A nanobody against an S1 RNA-binding domain-containing protein

The target was an S1 RNA-binding domain-containing protein from Pseudomonadota, or possibly one domain of it: MELFGEHCSHCSRRADEATRDVESWLKCEFMVDKVGQEFTGVVSSVTSFGLFVELDKVFIDGLIHVTALGDDYYHFDASKHRLLGERTNKSFRLGDSLKVQVVKVNLDDKKIDLALVGAEQKKKVVSKRFKRKQR

The starting binder was this nanobody: QVQLVESGGGLVQAGDSLRLSCAASGRNPELAAMGWFRQAPGKERERVASINVSSGSTDYADSVKGRFTISRDNAKRTLYLQMNTLKPEDTAVYYCAALDEDFDFYWGQGTQVTVSS

Modelled complex:
């Protein structure tokens, strides 16, 4: 009989949410000393501001901000659940496998910032700094 | 498999100190991270303090910084929370939680801390 399932489901669902919240927090604590390390992961969500990537071994999400995807303007294509680079036509979509580097961990927010390994985002500010250096 | 048992809770007056312990029993897997969280009736769960087992790095909620200290005795496999200068707002059930190296998660049954003014 699945009659006790309604109340049990509510209790079970609430317990699962509380467990996942504390679990995510401890996973962030584990990740604090992994800043600078590389992981593989899968894009779990695509938004206009970036990619959420679930790290394979830890199964916790981190964010690659759209400005960290490379030297391009990435347009959010909601219909195809992807970010598409206007210049390069490079695409990042749900389910993509990526290699990422842990940049920063915020335990208060349970947020992990990631960088895409191999992305080129070197702004050429050198010419302005070159003039300052010559002074 | 790990079981976590908290102890050291009780009724104290504001300004008192209390030390919570969390003993890990059963098979002894290597732990990766441990922490304390608390929940008062009608309030959301609040993280209190956490420790990275390998590096020893610690973190604290703003509400307890400077008053609480998390520590671990590796030989006894026991997590501690030293709570100084207790306030009525610290009243809650305190839970110990742990993550092992295989990323399995464990938490205890909790211990009640009640701080009266």

The site lay mainly on a helical stretch of the target, where hydrophobic V22, W25, L26 and F30 sat among charged E23, K27, E29 and D33, with V58 in a nearby loop. Residues are numbered sequentially along each chain, not by an antibody scheme. All structures and outcomes here came from computation, not from an assay. Each candidate was made from the best design so far, the working design, and replaced it only if judged better.

Swapping in N52D, in CDR2, left an about equally good predicted binder. The asparagine had hydrogen-bonded to the backbone of target E29 and F30. Aspartate kept only the bond from its own backbone to E29 and brought a like charge near target D33, whose hydrogen bond passed from binder S54 to S55. This polar network seemed able to rearrange at little cost.

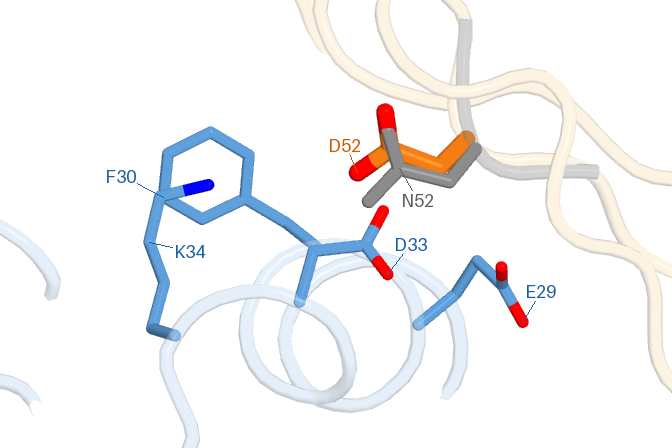
N52D, with the old side chain gray, the new one orange, and target E29, F30, D33 and K34 blue. These views use one predicted model apiece and draw its polar contacts as dashes; the text counts only contacts that most of the models share.

The G35F mutant was expected to bind far less avidly than the working design. This CDR1 glycine had only grazed target L26, and with phenylalanine no reliable complex emerged. There was probably too little room for a ring.

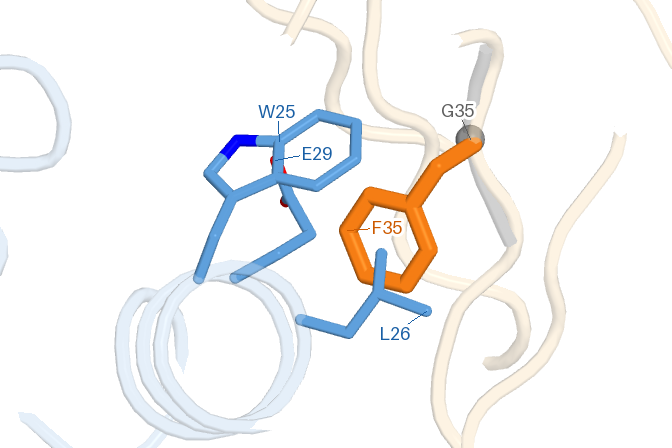
G35F laid onto the earlier pose, beside target W25, L26 and E29.

Following M34K, in CDR1, predicted binding was reduced. Both side chains scarcely reached target L26, and binder N52 gained packing against target D33, so the contacts did not explain the loss. This position usually faces the nanobody core, where a charge would be unwelcome.

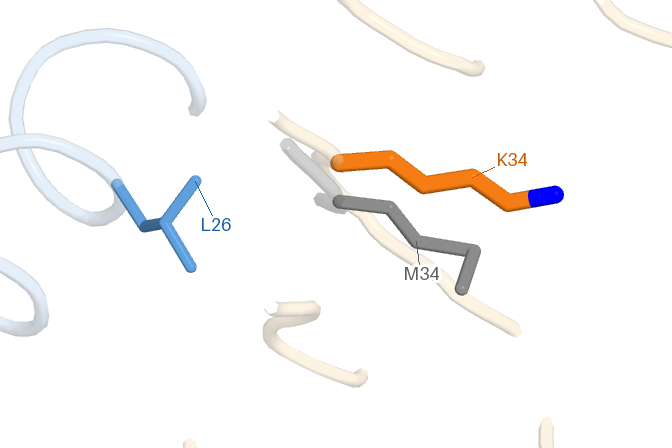
M34K beside target L26.

Introducing A33L/L99Y/F103W/F105Y gave a much weaker predicted binder. In CDR1, A33 had rested against target E29 and F30. In CDR3, L99 had met target L26 and K27, F103 had met F30 and V58, and F105 had covered T19, V22, E23 and L26. The candidate could not be placed with confidence. Enlarging all four side chains may have overfilled the interface, though no single mutation could be blamed.

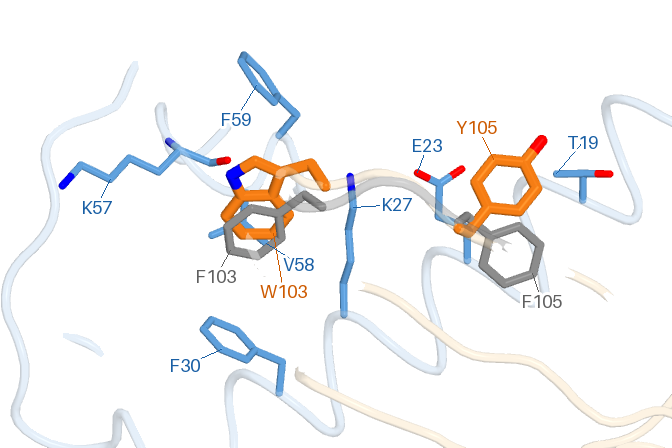
F103W and F105Y laid onto the earlier pose, near target T19, E23, F30 and V58.

The F103H mutant was expected to bind about as well as the working design. Histidine preserved the packing against target F30 and V58, while framework R45 gained contact with target V22. A flat ring, even a more polar one, apparently sufficed here.

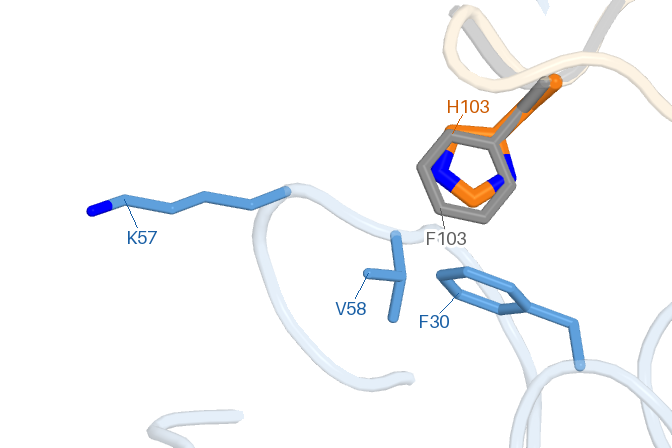
F103H with target F30, K57 and V58.

After A32Y, in CDR1, modelled binding was essentially unaltered. Tyrosine lay against target F30 as alanine had, and framework R47 came near the like charge of target K110. The larger side chain was accommodated but found no new partner.

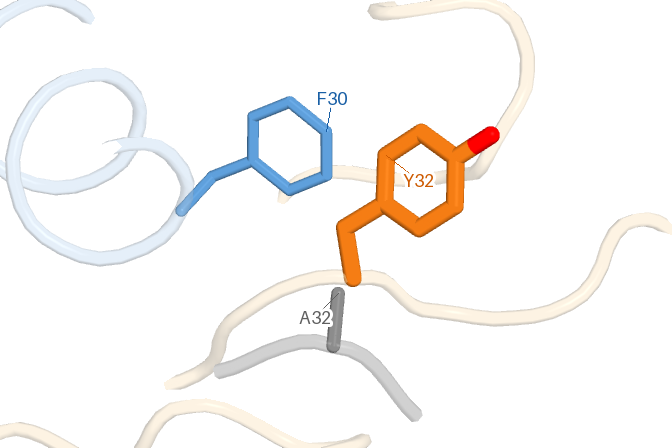
A32Y beside target F30.

Swapping in A32G left predicted affinity about the same. Glycine gave up most of the contact with target F30. Since both shrinking and enlarging it were tolerated, binder position 32 probably contributed little.

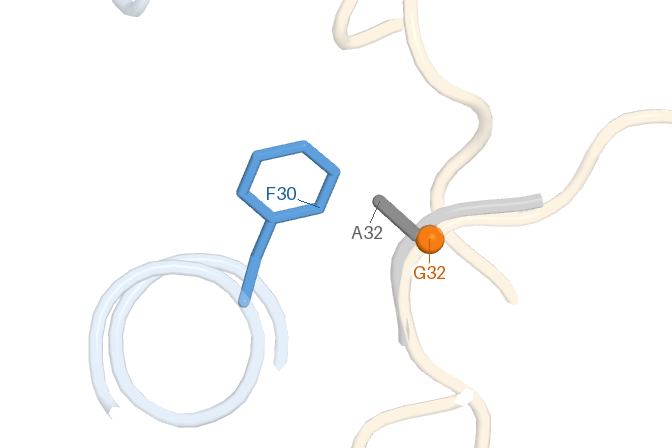
A32G beside target F30, with the old binder laid onto the new pose.

The F105R mutant was predicted to bind less avidly. Phenylalanine had spanned target T19, V22, E23 and L26, whereas arginine retained only packing against E23, with no salt bridge despite the opposite charges. A long, charged side chain was probably a poor match for the hydrophobic surface around target V22.

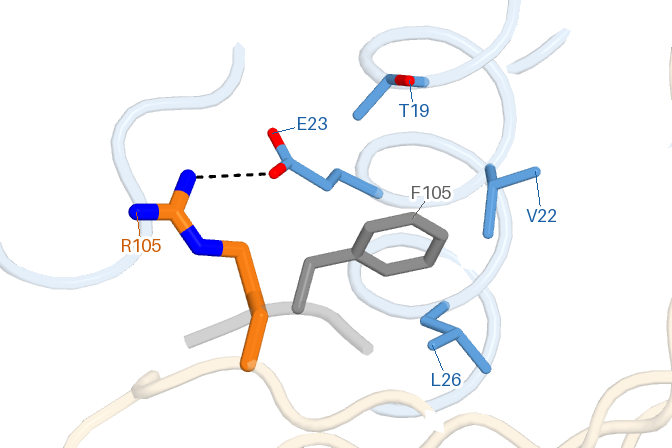
F105R with target T19, V22, E23 and L26.

Following S57F, in CDR2, computed binding was about the same. Serine had just brushed target E29 and V32. Phenylalanine settled against V32, but binder S54 lost its hydrogen bond to target D33, and the two changes may have cancelled.

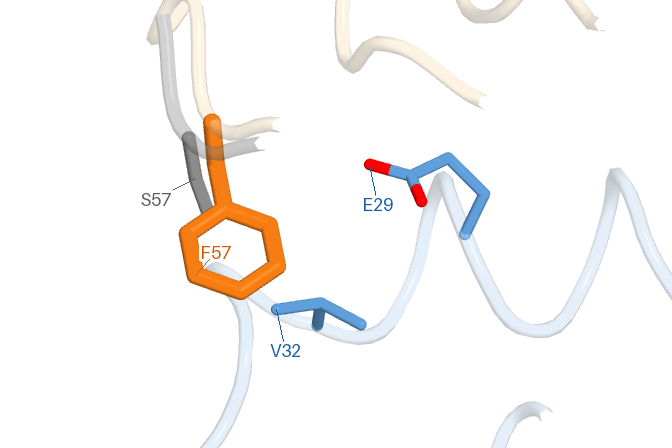
S57F with target E29 and V32.

Introducing G35Y produced a weaker predicted binder. Tyrosine packed against target L26, which glycine had hardly reached, but the nanobody shifted. Binder R47 left target W25 and exchanged its salt bridge with D108 for one with E29, while binder A33 lost contact with E29. A salt bridge from binder E101 to target K34 and packing of F103 against target K27 did not compensate. As with phenylalanine, bulk at position 35 seemed incompatible with the original fit.

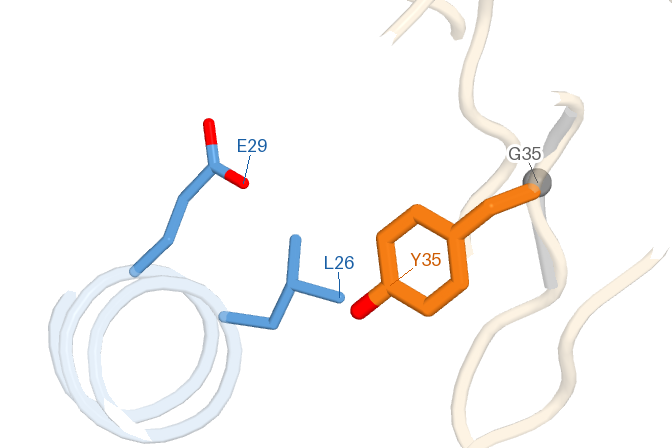
G35Y near target L26 and E29, with the old binder laid onto the new pose.

The A33W/S50Y/N52K/S57K mutant was expected to bind less avidly than the working design. In a shifted pose, binder W33 met target L26 instead of E29 and F30. In CDR2, Y50 kept serine's packing against target W25 and E29 and its hydrogen bond to E29, K52 replaced hydrogen bonds with salt bridges to target E29 and D33, and K57 had no stable partner. Binder E101 paired with target K34, and F103 reached target M31 and F39. However, binder R47, S54 and D59 lost their respective links to target D108, D33 and L107. These losses may have outweighed the new salt bridges, but the mutations could not be judged separately.

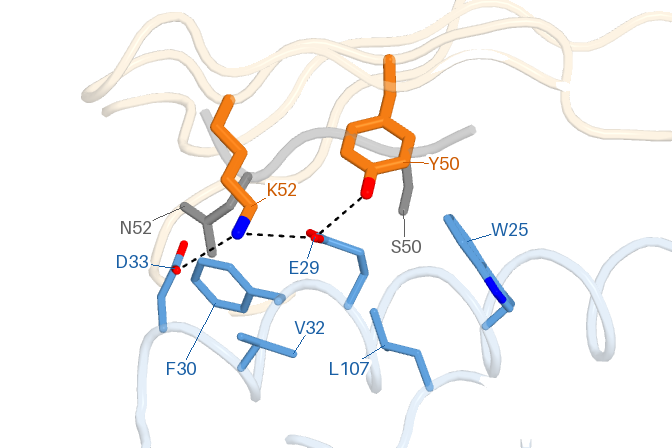
N52K and S50Y with target W25, E29, F30 and D33.

Following A97W, at the base of CDR3, predicted binding fell sharply. Alanine had made only glancing contact with target V22 and L26, and tryptophan yielded no dependable pose. As at position 35, a small residue making little contact did not seem to mark usable space.

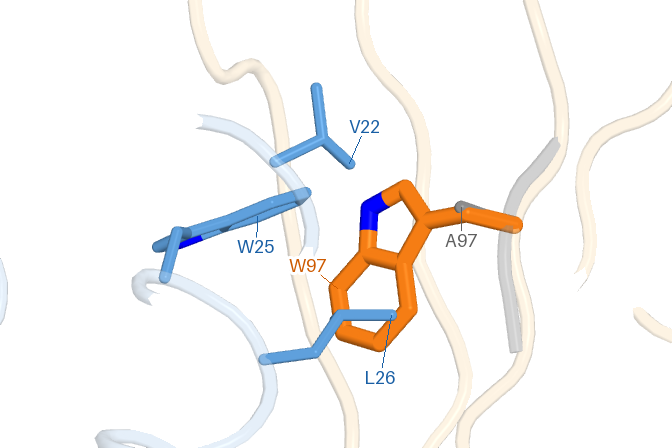
A97W laid onto the earlier pose, beside target V22, W25 and L26.

Swapping in F105V made the nanobody a stronger predicted binder. Valine kept the packing against target V22 and E23 and gave up T19 and L26. The framework gained contacts: R45 formed a salt bridge with target D21, and W107 packed against target A18 and hydrogen-bonded to T19. A compact side chain may have let the framework approach the helix while, unlike arginine, preserving a hydrophobic partner for V22. This candidate replaced the starting sequence as the working design.

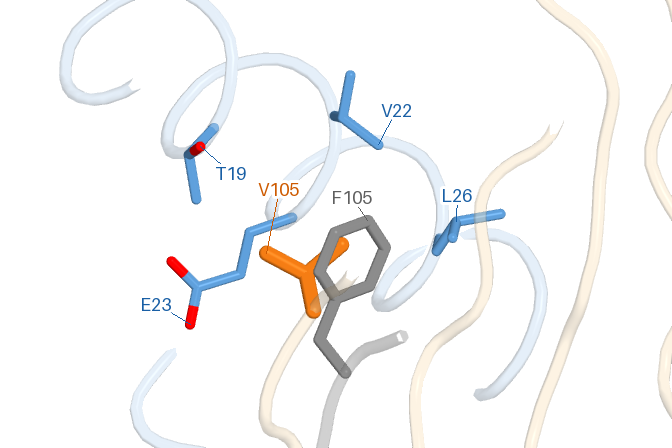
F105V with target T19, V22, E23 and L26.

The A32Y/A33N/N52I/F103E mutant was expected to bind far less avidly. In the working design, binder A32 touched target F30, A33 met target L26 and E29, N52 bonded through its backbone to E29, and F103 lay against target F30 and V58. The candidate had no trustworthy pose. Putting asparagine and glutamate against largely hydrophobic surface was a plausible cause, although neither was tested alone.

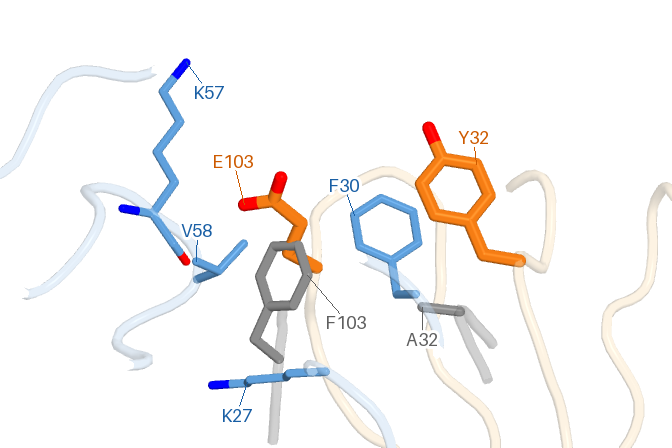
F103E and A32Y with target K27, F30, K57 and V58.

After N52F/S55E/A97E/V105T, modelled binding was greatly reduced. Binder N52 and S55 had hydrogen-bonded to target E29 and D33 respectively, A97 had skimmed target V22 and L26, and V105 had packed against V22 and E23. No convincing complex remained to inspect. Glutamate might have been repelled by target D33 at position 55 or buried at position 97, but the effects were inseparable.

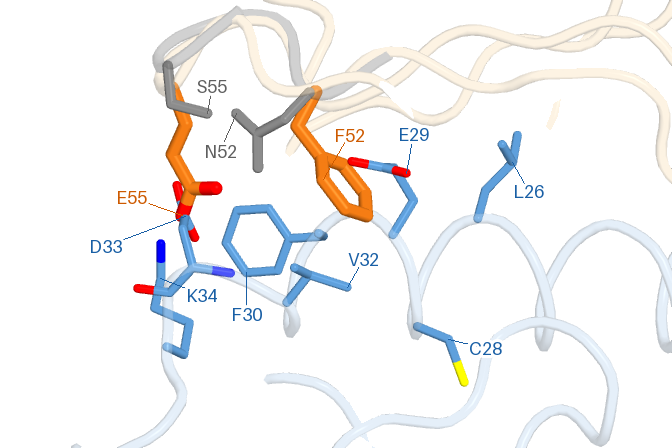
N52F and S55E laid onto the earlier pose, near target E29, F30, D33 and K34.

Introducing A32G/A33L/S50D/S55R gave a stronger predicted binder. Binder L33 added target F30 to alanine's contacts with L26 and E29, as G32 largely withdrew from F30. Binder R55 formed a salt bridge with target D33 in place of serine's hydrogen bond. Less favorably, D50 lost serine's packing against target W25 and E29 and its hydrogen bond, leaving a like charge near E29.

The pose also shifted. Framework F37 moved from target W25 to L26, E44 took over from R45 at target A18, and R45 lost its salt bridge to target D21, while L99 of CDR3 reached target F30. Fuller hydrophobic packing and the new charge pair may have outweighed the costs, though no mutation could be credited alone. All four joined F105V in the working design.

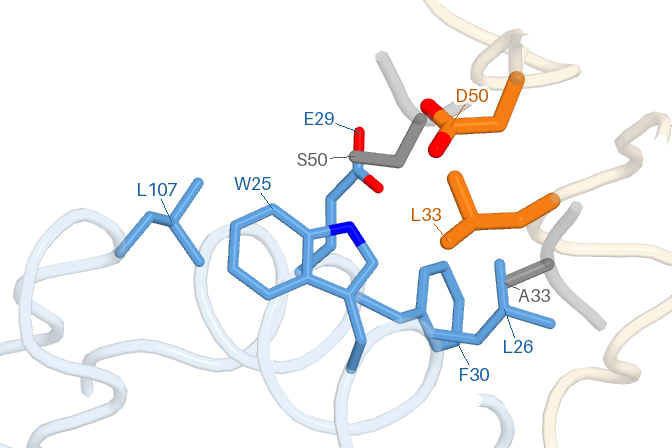
A33L and S50D with target W25, L26, E29 and F30.

The G32R/L33Q/D50T/F103I mutant was predicted to bind far less avidly. Binder G32 had scarcely met target F30, and D50 had sat near target E29. The other two residues had packed broadly, L33 against target L26, E29 and F30, and F103 now among target K27, F30, M31, K34, F39 and V58. The candidate could not be reliably positioned. Disturbing these hydrophobic contacts probably cost more than any relief of charge repulsion returned.

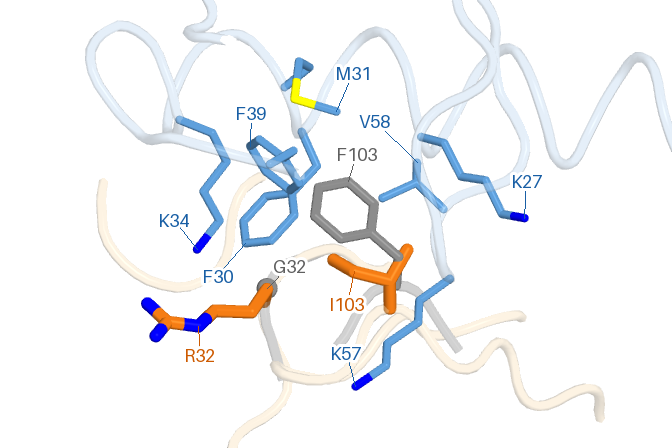
F103I and G32R laid onto the earlier pose, near target F30, M31, F39 and V58.

Following F103L, computed binding was greatly reduced. Phenylalanine had occupied the target pocket around F30, M31, F39 and V58, and leucine gave no credible pose. Hydrophobicity alone was apparently insufficient. The tolerance of histidine, albeit in an earlier design and pose, suggested that a flat aromatic shape mattered.

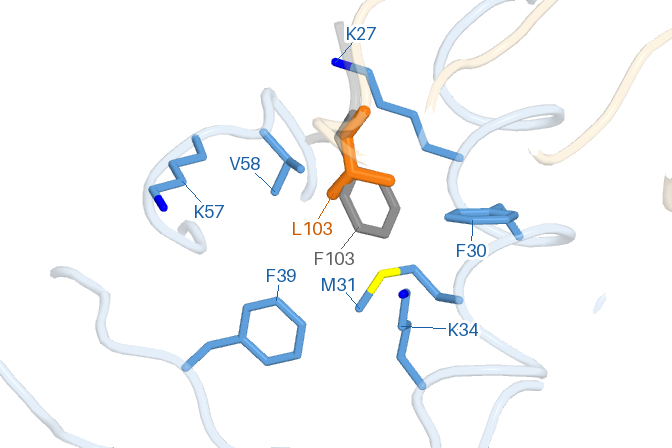
F103L with target K27, F30, M31, K34, F39 and V58.

The best design overall carried A32G/A33L/S50D/S55R/F105V, had a confidently modelled interface, and was predicted to bind far better than the start. Its sequence was: QVQLVESGGGLVQAGDSLRLSCAASGRNPELGLMGWFRQAPGKERERVADINVSRGSTDYADSVKGRFTISRDNAKRTLYLQMNTLKPEDTAVYYCAALDEDFDVYWGQGTQVTVSS

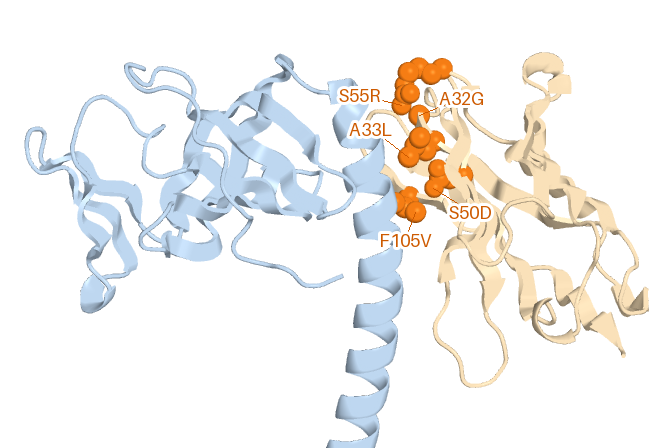
The final complex, with the target pale blue, the binder pale orange and the side chains that differ from the start as orange spheres.

The predictions favored a binder that covered the target's hydrophobic helical face with closely fitted side chains. The clearest preferences were an aromatic ring at binder position 103, in the pocket beside target F30, and compact valine rather than phenylalanine or arginine at 105. Binder L33 and L99 covered target L26 and F30, while framework F37, R47 and W107 extended the interface over target V22, W25 and E23. At the rim, binder R55 and E101 paired with target D33 and K34. Leucine at 33 and arginine at 55 were supported only as part of a group, and the accompanying D50 may simply have been tolerated.

Binder positions 32, 52 and 57 accepted the single mutations tried without benefit. The predictions argued against bulky rings at 35 and 97, lysine at 34, and an aliphatic replacement for the ring at 103.